The target is a DUF3471 domain-containing protein from the Terrabacteria group: MVRRPTNRLPEYVGNYKAHAGIGMTVEVEEGKLMLTMNKAKIPLRSVEEDGFALNVGGNENVLRFTRDSQGNLNRINLGGMMPLIKEIAV

The starting binder is a nanobody, numbered sequentially along its chain: QVQLQESGGGLVQAGGSLRLSCTASGRTSSIYAMGWFRQAPGKEREFVATVNVKTGSTDYADSVKGRFTISRDNAKNTVYLQMNSLKPEDTAVYYCAALVLFVDDEPSLSNYWGQGTQVTVSS

A model of the two together, with the target as the first chain:
């Protein structure tokens, strides 16, 4: 049994913040990415490279992670809303 | 499940002012943030201003700080964008947006957008 699709999930983990105190946390739980915002957990479903759906239906709320020039994940974009910038954990 | 309607756009001379309004309807208690974005022809939609509905905090794009003010009327589910000292570079379609967090049986996070209102600033 091959589990290679989940080996990149840790790259997305982090705290992401936008203007006006808007923020979310991305974690791995049981082989799935989970987004937490205001204590609600939302499972993320892979739909493309660096892109995850936030709903069950066919709605196109896709959360997209972007990378800097060195390939490191540094932002989340949700349907054209302001980007959320990954905080550097120290 | 959330609908947004913008109004207040128009044609104005440089240095002038406009006030945009956006009224939310539907499941408005689930709104987490509201804001304004704009898109000039052939360009990507860009952030203008936002208000966190839960905390009241506001933020602005650098290009509009000191000229634009976002405010909210809690009783009317309405946000406003006061645009002062307008420049030709502010010409765009202005979109109201809402970030909505549903906590139902299947929690979800969604964006909702209005249809946009044209702002044209002549030199």
């Amino acid at each position: 049994m091959v589990r290679r699709p989940t080996n990149r999930l840790p790259e997305y983990v982090g705290n992401y913040k936008a203007h006006a105190g808007i923020g979310m946390t991305v974690e791995v739980e049981e082989g799935k990415l989970m987004l937490t915002m205001n204590k609600a957990k939302i499972p993320l479903r892979s739909v493309e490279e660096d892109g995850f759906a936030l709903n069950v239906g066919g709605n196109e709320n896709v959360l997209r992670f972007t990378r800097d020039s060195q390939g490191n994940l540094n932002r989340i974009n949700l349907g054209g809303m302001m980007p959320l910038i990954k905080e550097i954990a120290v | 499940q959330v609908q947004l309607q913008e109004s207040g756009g128009g044609l104005v001379q440089a240095g002038g002012s406009l006030r945009l309004s956006c009224t939310a309807s539907g499941r408005t208690s689930s709104i987490y943030a509201m804001g304004w974005f704009r898109q000039a022809p052939g360009k990507e939609r860009e952030f203008v201003a936002t208000v966190n509905v839960k905390t009241g905090s506001t933020d602005y794009a650098d290009s509009v700080k000191g000229r634009f003010t976002i405010s909210r009327d809690n009783a009317k589910n309405t946000v406003y964008l006061q645009m002062n000292s307008l420049k030709p570079e502010d010409t765009a379609v202005y979109y109201c947006a809402a970030l909505v967090l549903f906590v139902d049986d299947e929690p979800s996070l969604s964006n909702y957008w209005g249809q946009g209102t044209q702002v044209t600033v002549s030199s």

All structures here are computed rather than measured, so read every effect on binding as a prediction.

Our first candidate, S108Q+L109S+S110T, ranks far worse than the starting design, which stays as the baseline. In that design's CDR3, L109 rests against the target's M37 and L78, S110 hydrogen-bonds to its N61, and S108 grazes the surface. The variant has no reliable bound structure. Losing a hydrophobic leucine is a plausible cause, but we can't separate the three changes.

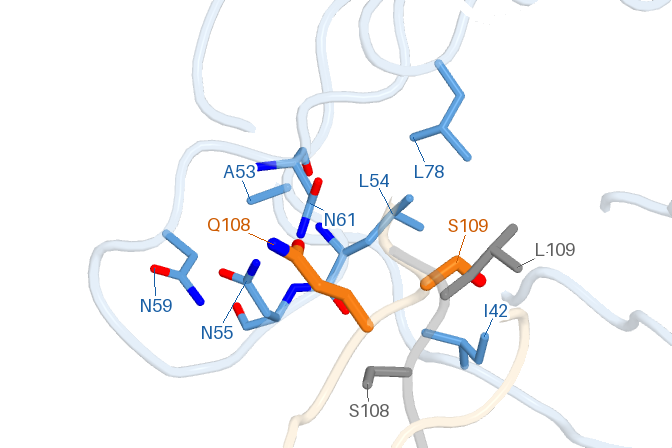
L109S and S108Q are laid onto the earlier design's pose near target I42, L54 and L78, with old side chains gray, new ones orange and target residues blue. Throughout, dashed lines are the polar contacts of just the one model drawn; the description keeps to bonds found in a majority of the models.

Next, G35F+D59Y+N111V comes out ahead in the prediction. In CDR1, a glycine with no lasting contact becomes a phenylalanine touching target I22, M81 and M82. In CDR2, Y59 lies against target H19, giving up the aspartate's hydrogen bonds to H19 and A20. In CDR3, V111 replaces hydrogen bonds to the backbone of target L78 and G79 with packing, and still meets M81. Binder F47 and T50 lose contacts, but the added nonpolar surface seems to outweigh the losses. All three changes enter the baseline.

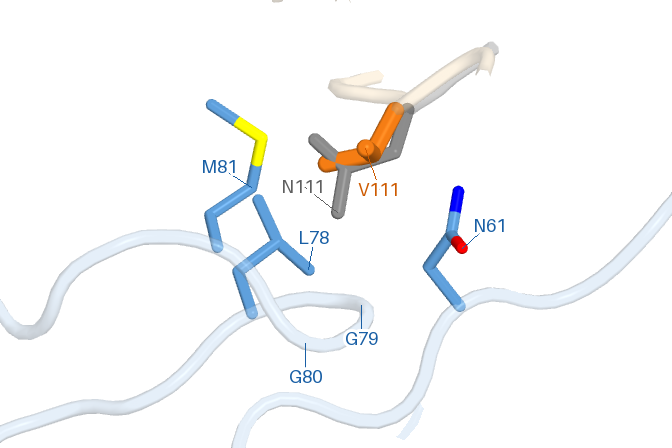
N111V is shown with target N61, L78, G79 and M81.

With L109V alone, predicted binding is reduced. The shorter side chain meets target I42 instead of M37 and L78. Its neighbors adjust: binder S110 loses its bond to target N61, and binder L101 shifts from target A40 to N38. A new bond from binder Y32 to the target's G21 backbone apparently can't make up for leucine's reach.

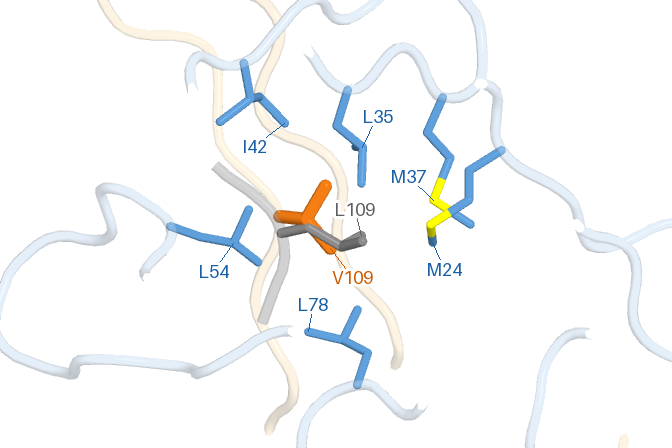
L109V is shown among target M37, I42 and L78.

P107W is strongly disfavored by the calculation. This CDR3 proline only brushes target A40, K41 and I42, and with tryptophan the binder can't be placed with confidence. The large ring may not fit, or the loop may need proline's rigidity.

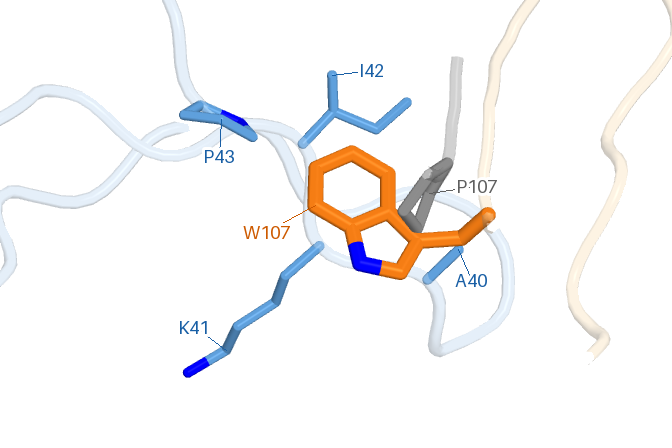
P107W sits beside target A40, K41 and I42.

N52G+A97P+P107Y also falls far behind in the prediction, with no convincing complex. It removes the CDR2 asparagine that bonds to the target's A20 backbone, puts proline at the base of CDR3, where alanine makes no steady contact, and again swaps P107 for an aromatic residue. Any of these could be responsible.

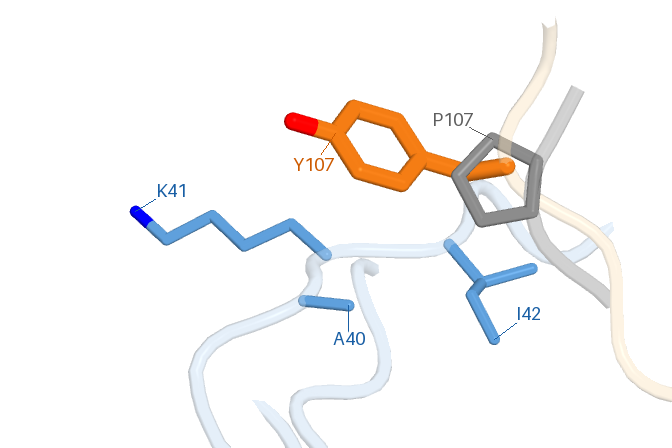
P107Y is drawn with target A40, K41 and I42.

Now take L99F+S108T+S110A, all in CDR3, which is expected to be a much weaker binder. In the baseline, L99 nestles against target M37 and M81, S108 skims the target's I42 and N55, and S110 bonds to its N61. The variant's binding mode is unresolved. Phenylalanine might crowd the methionines, and alanine lacks serine's hydroxyl, but neither effect is isolated.

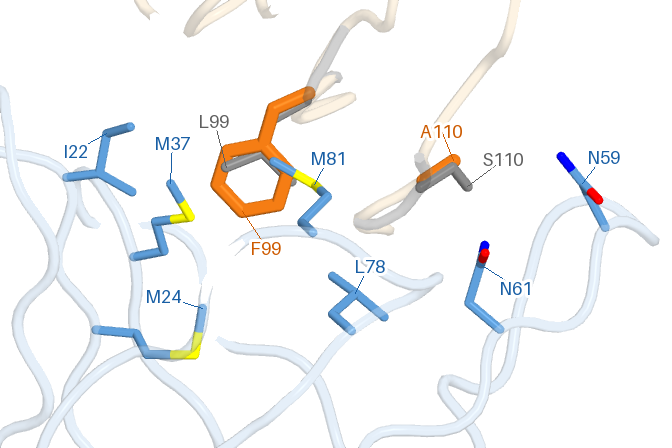
L99F and S110A appear with target M37, N61 and M81.

S57P+V103E+S110G ranks better. In CDR2, proline keeps serine's contact with target A20. In CDR3, a valine that hardly reaches target A40 becomes a glutamate that hydrogen-bonds to target N38, whose amide is a natural partner for a carboxylate. Meanwhile, binder Y32 loses touch with N38, and G110 gives up the bond to target N61, so that bond is dispensable in this setting. We carry all three changes forward without knowing which matters most.

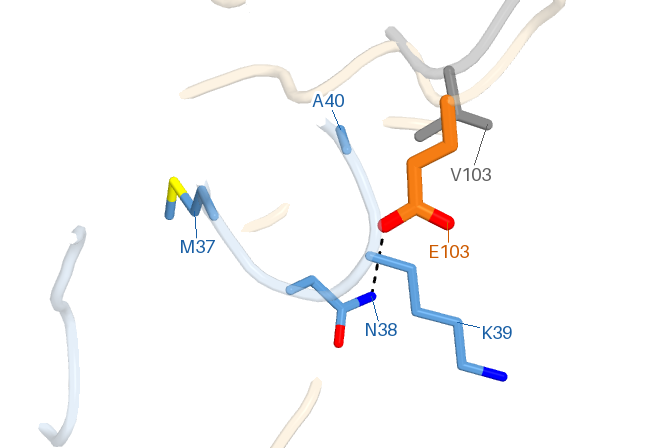
V103E is shown near target N38 and A40.

Y59H leaves predicted binding essentially unchanged. Histidine leans on target H19 just as tyrosine does, suggesting that either flat ring serves at this CDR2 position. The baseline keeps tyrosine.

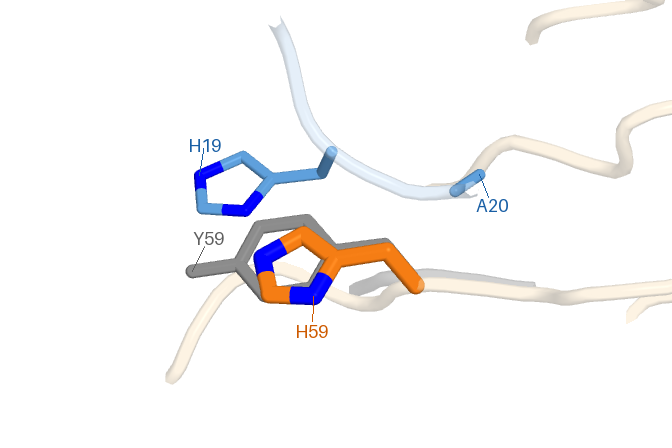
Y59H faces target H19 and A20.

For Y59I+F102W+S108Q, predicted binding is sharply reduced. Isoleucine removes the ring next to target H19, while the other changes enlarge CDR3 residues that only graze the target, F102 at its A40 and S108 at its I42 and N55. No dependable complex emerges, so the contacts can't tell us which change hurts.

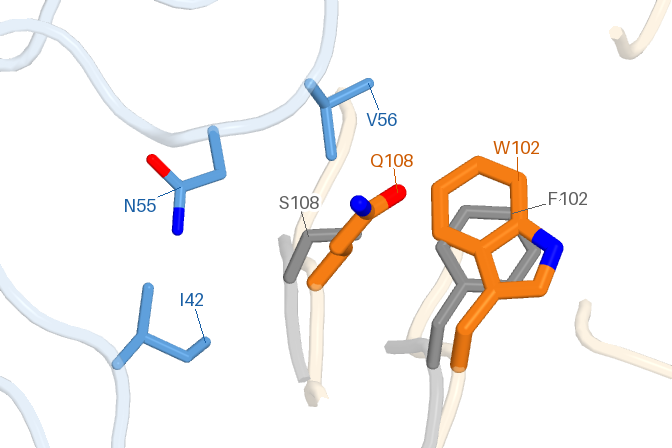
S108Q and F102W are drawn with target I42, N55 and V56.

The single change Y32G ranks far worse. This CDR1 tyrosine covers target I22 and M37, whereas glycine holds no contact at all. Binder L101 picks up target N38, but the backbone of binder V111 loses a hydrogen bond to target N61. The likely cost is an uncovered hydrophobic patch, perhaps with a looser loop.

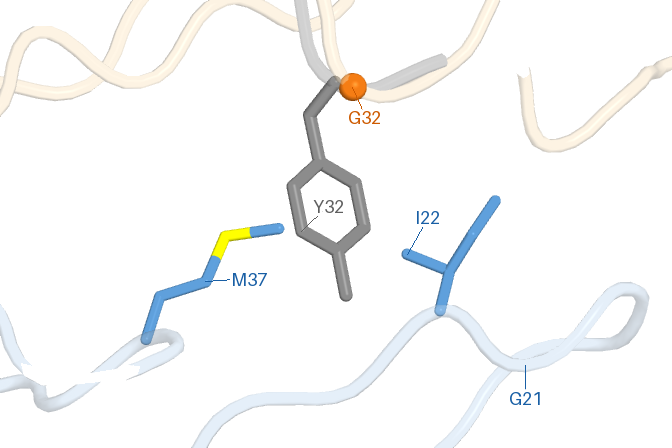
Y32G is shown with target G21, I22 and M37.

Y32W+E103R+Y112W comes out behind in the prediction. W32 keeps target M37 but trades I22 for N38. R103 lies along target N38 and bonds to its backbone, in place of glutamate's hydrogen bond to that residue. Position 112 in CDR3 has no steady contact either way. Binder L99 and L109 even gain target M24, so new contacts don't guarantee improvement, and the cause remains unclear.

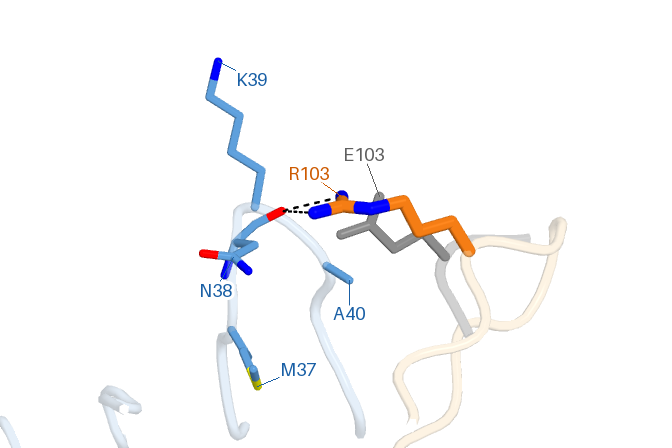
E103R appears beside target M37, N38 and K39.

The calculation heavily disfavors L101H. In the baseline, this CDR3 leucine sits on target M37 and A40, both nonpolar. With histidine, the binder finds no well-defined placement, probably because a polar, rigid ring suits that surface poorly.

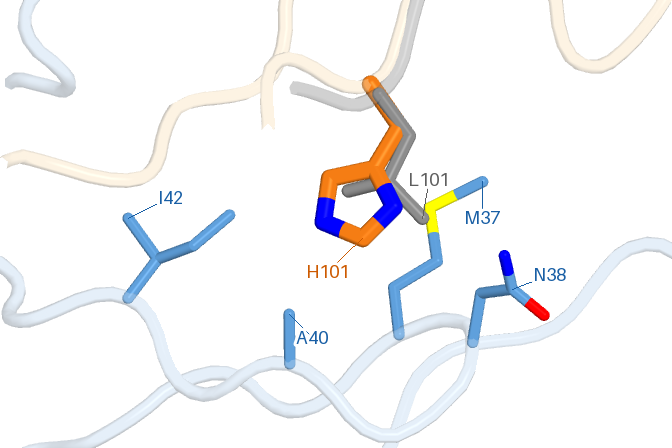
L101H is shown near target M37, N38 and A40.

With S108E, predicted binding is improved. Serine scarcely reaches target I42 and N55, but the longer glutamate lies along target N55 and V56 and hydrogen-bonds to the backbone of G57. Elsewhere, binder Y32 gains packing and a hydrogen bond with target N38, and binder L99 reaches target M24. Length combined with a hydrogen-bond acceptor appears to suit this site. Here the credit belongs to one change, and E108 joins the baseline.

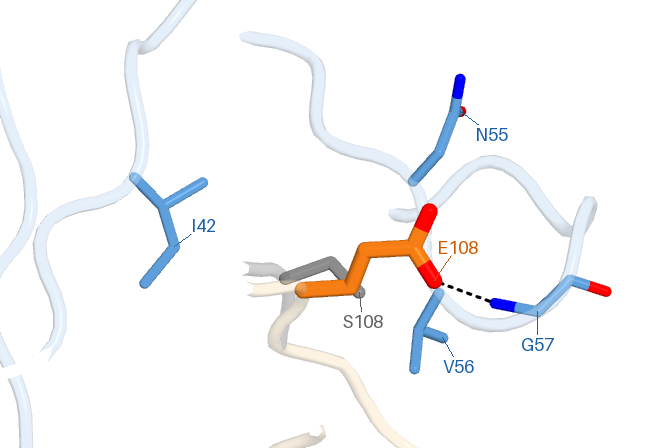
S108E is drawn with target N55, V56 and G57.

V111I is expected to give a much weaker binder. Isoleucine still touches target L78 and M81, but loses valine's contact with G79 and its backbone hydrogen bond to N61. Farther away, binder Y32 loses its bond to target N38, and binder F47 and L99 part from target M82 and M24, respectively. One extra carbon in a tight spot may be enough to shift the whole interface.

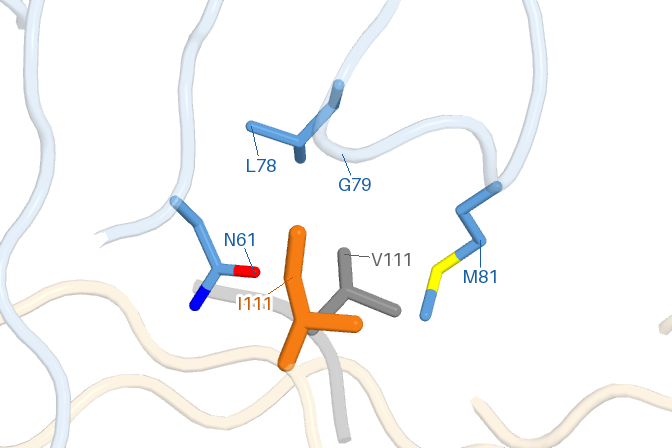
V111I sits among target N61, L78, G79 and M81.

Y32K+E108V+L109S ranks far worse, with no trustworthy bound arrangement. It removes the ring on target M37 and N38, the carboxylate that reaches target G57, and a leucine that by now touches target M24, L35, M37, I42 and L78. The earlier single changes suggest that each loss could contribute.

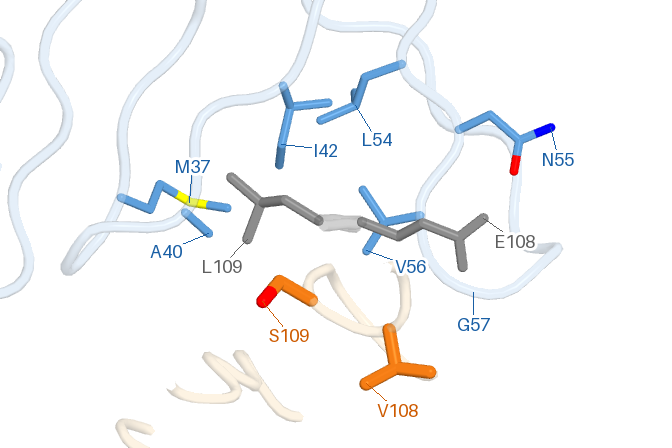
L109S and E108V appear with target M37, I42, V56 and G57.

P57I ranks about level with the baseline. Isoleucine touches target A20, as proline does and serine did, so this CDR2 position seems tolerant. Proline stays.

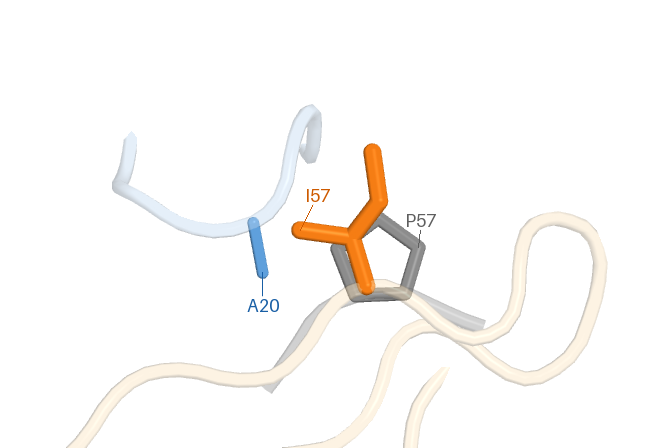
P57I is shown next to target A20.

F35L+L99Y+Y112R lands far behind in the prediction. In the baseline, F35 contacts target I22, M81 and M82, L99 sits among target M24, M37 and M81, and Y112 now rests on target V56 and bonds to its backbone. The variant yields no credible complex. A smaller side chain at 35, a bulky phenol among methionines and a charge at 112 are all possible culprits.

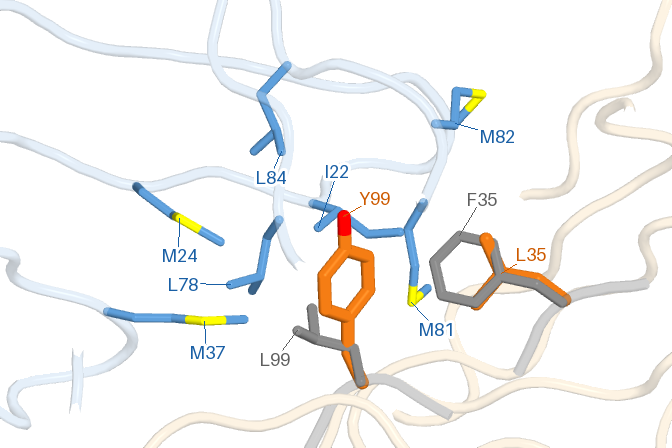
L99Y and F35L are drawn with target I22, M24, M37, M81 and M82.

The best design overall therefore carries G35F+S57P+D59Y+V103E+S108E+S110G+N111V. It ranks far better than the start, and its interface is modeled with confidence.

Here is its sequence: QVQLQESGGGLVQAGGSLRLSCTASGRTSSIYAMFWFRQAPGKEREFVATVNVKTGPTYYADSVKGRFTISRDNAKNTVYLQMNSLKPEDTAVYYCAALVLFEDDEPELGVYWGQGTQVTVSS

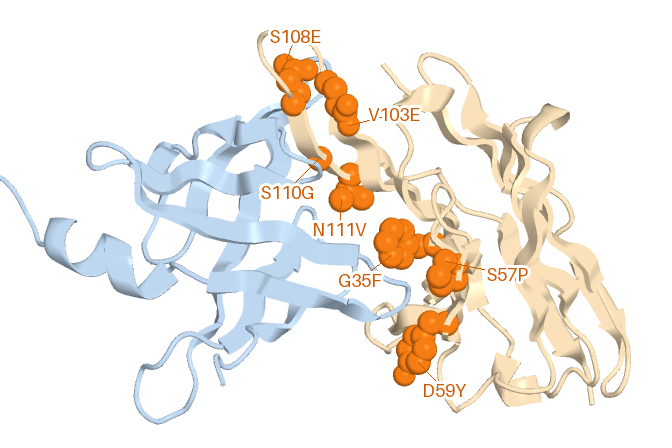
The whole final complex is shown with the target pale blue, the binder pale orange and the side chains that differ from the start as orange spheres.

So what does this target want from a binder? The predictions favor closely fitted hydrophobic cover for its methionine-rich surface, formed by I22, M24, M37, L78, M81 and M82. On the binder, single changes give the clearest support to tyrosine at 32, leucine at 101 and 109, and a compact valine at 111. Phenylalanine at 35 and leucine at 99 fit the same picture, though their evidence comes from combined changes.

Around that core, the predictions favor polar side chains long enough to find a partner: glutamate at 108 for the target's G57 backbone and, less certainly, glutamate at 103 for its N38. CDR2 offers some freedom, accepting proline or isoleucine at 57 and tyrosine or histidine at 59.

The predictions argue against stripping the side chain from binder position 32, shortening 109, putting a polar ring at 101, or replacing proline 107 with a large aromatic. Even slightly more bulk at 111 is strongly disfavored, so a hydrophobic side chain here also has to match the space available.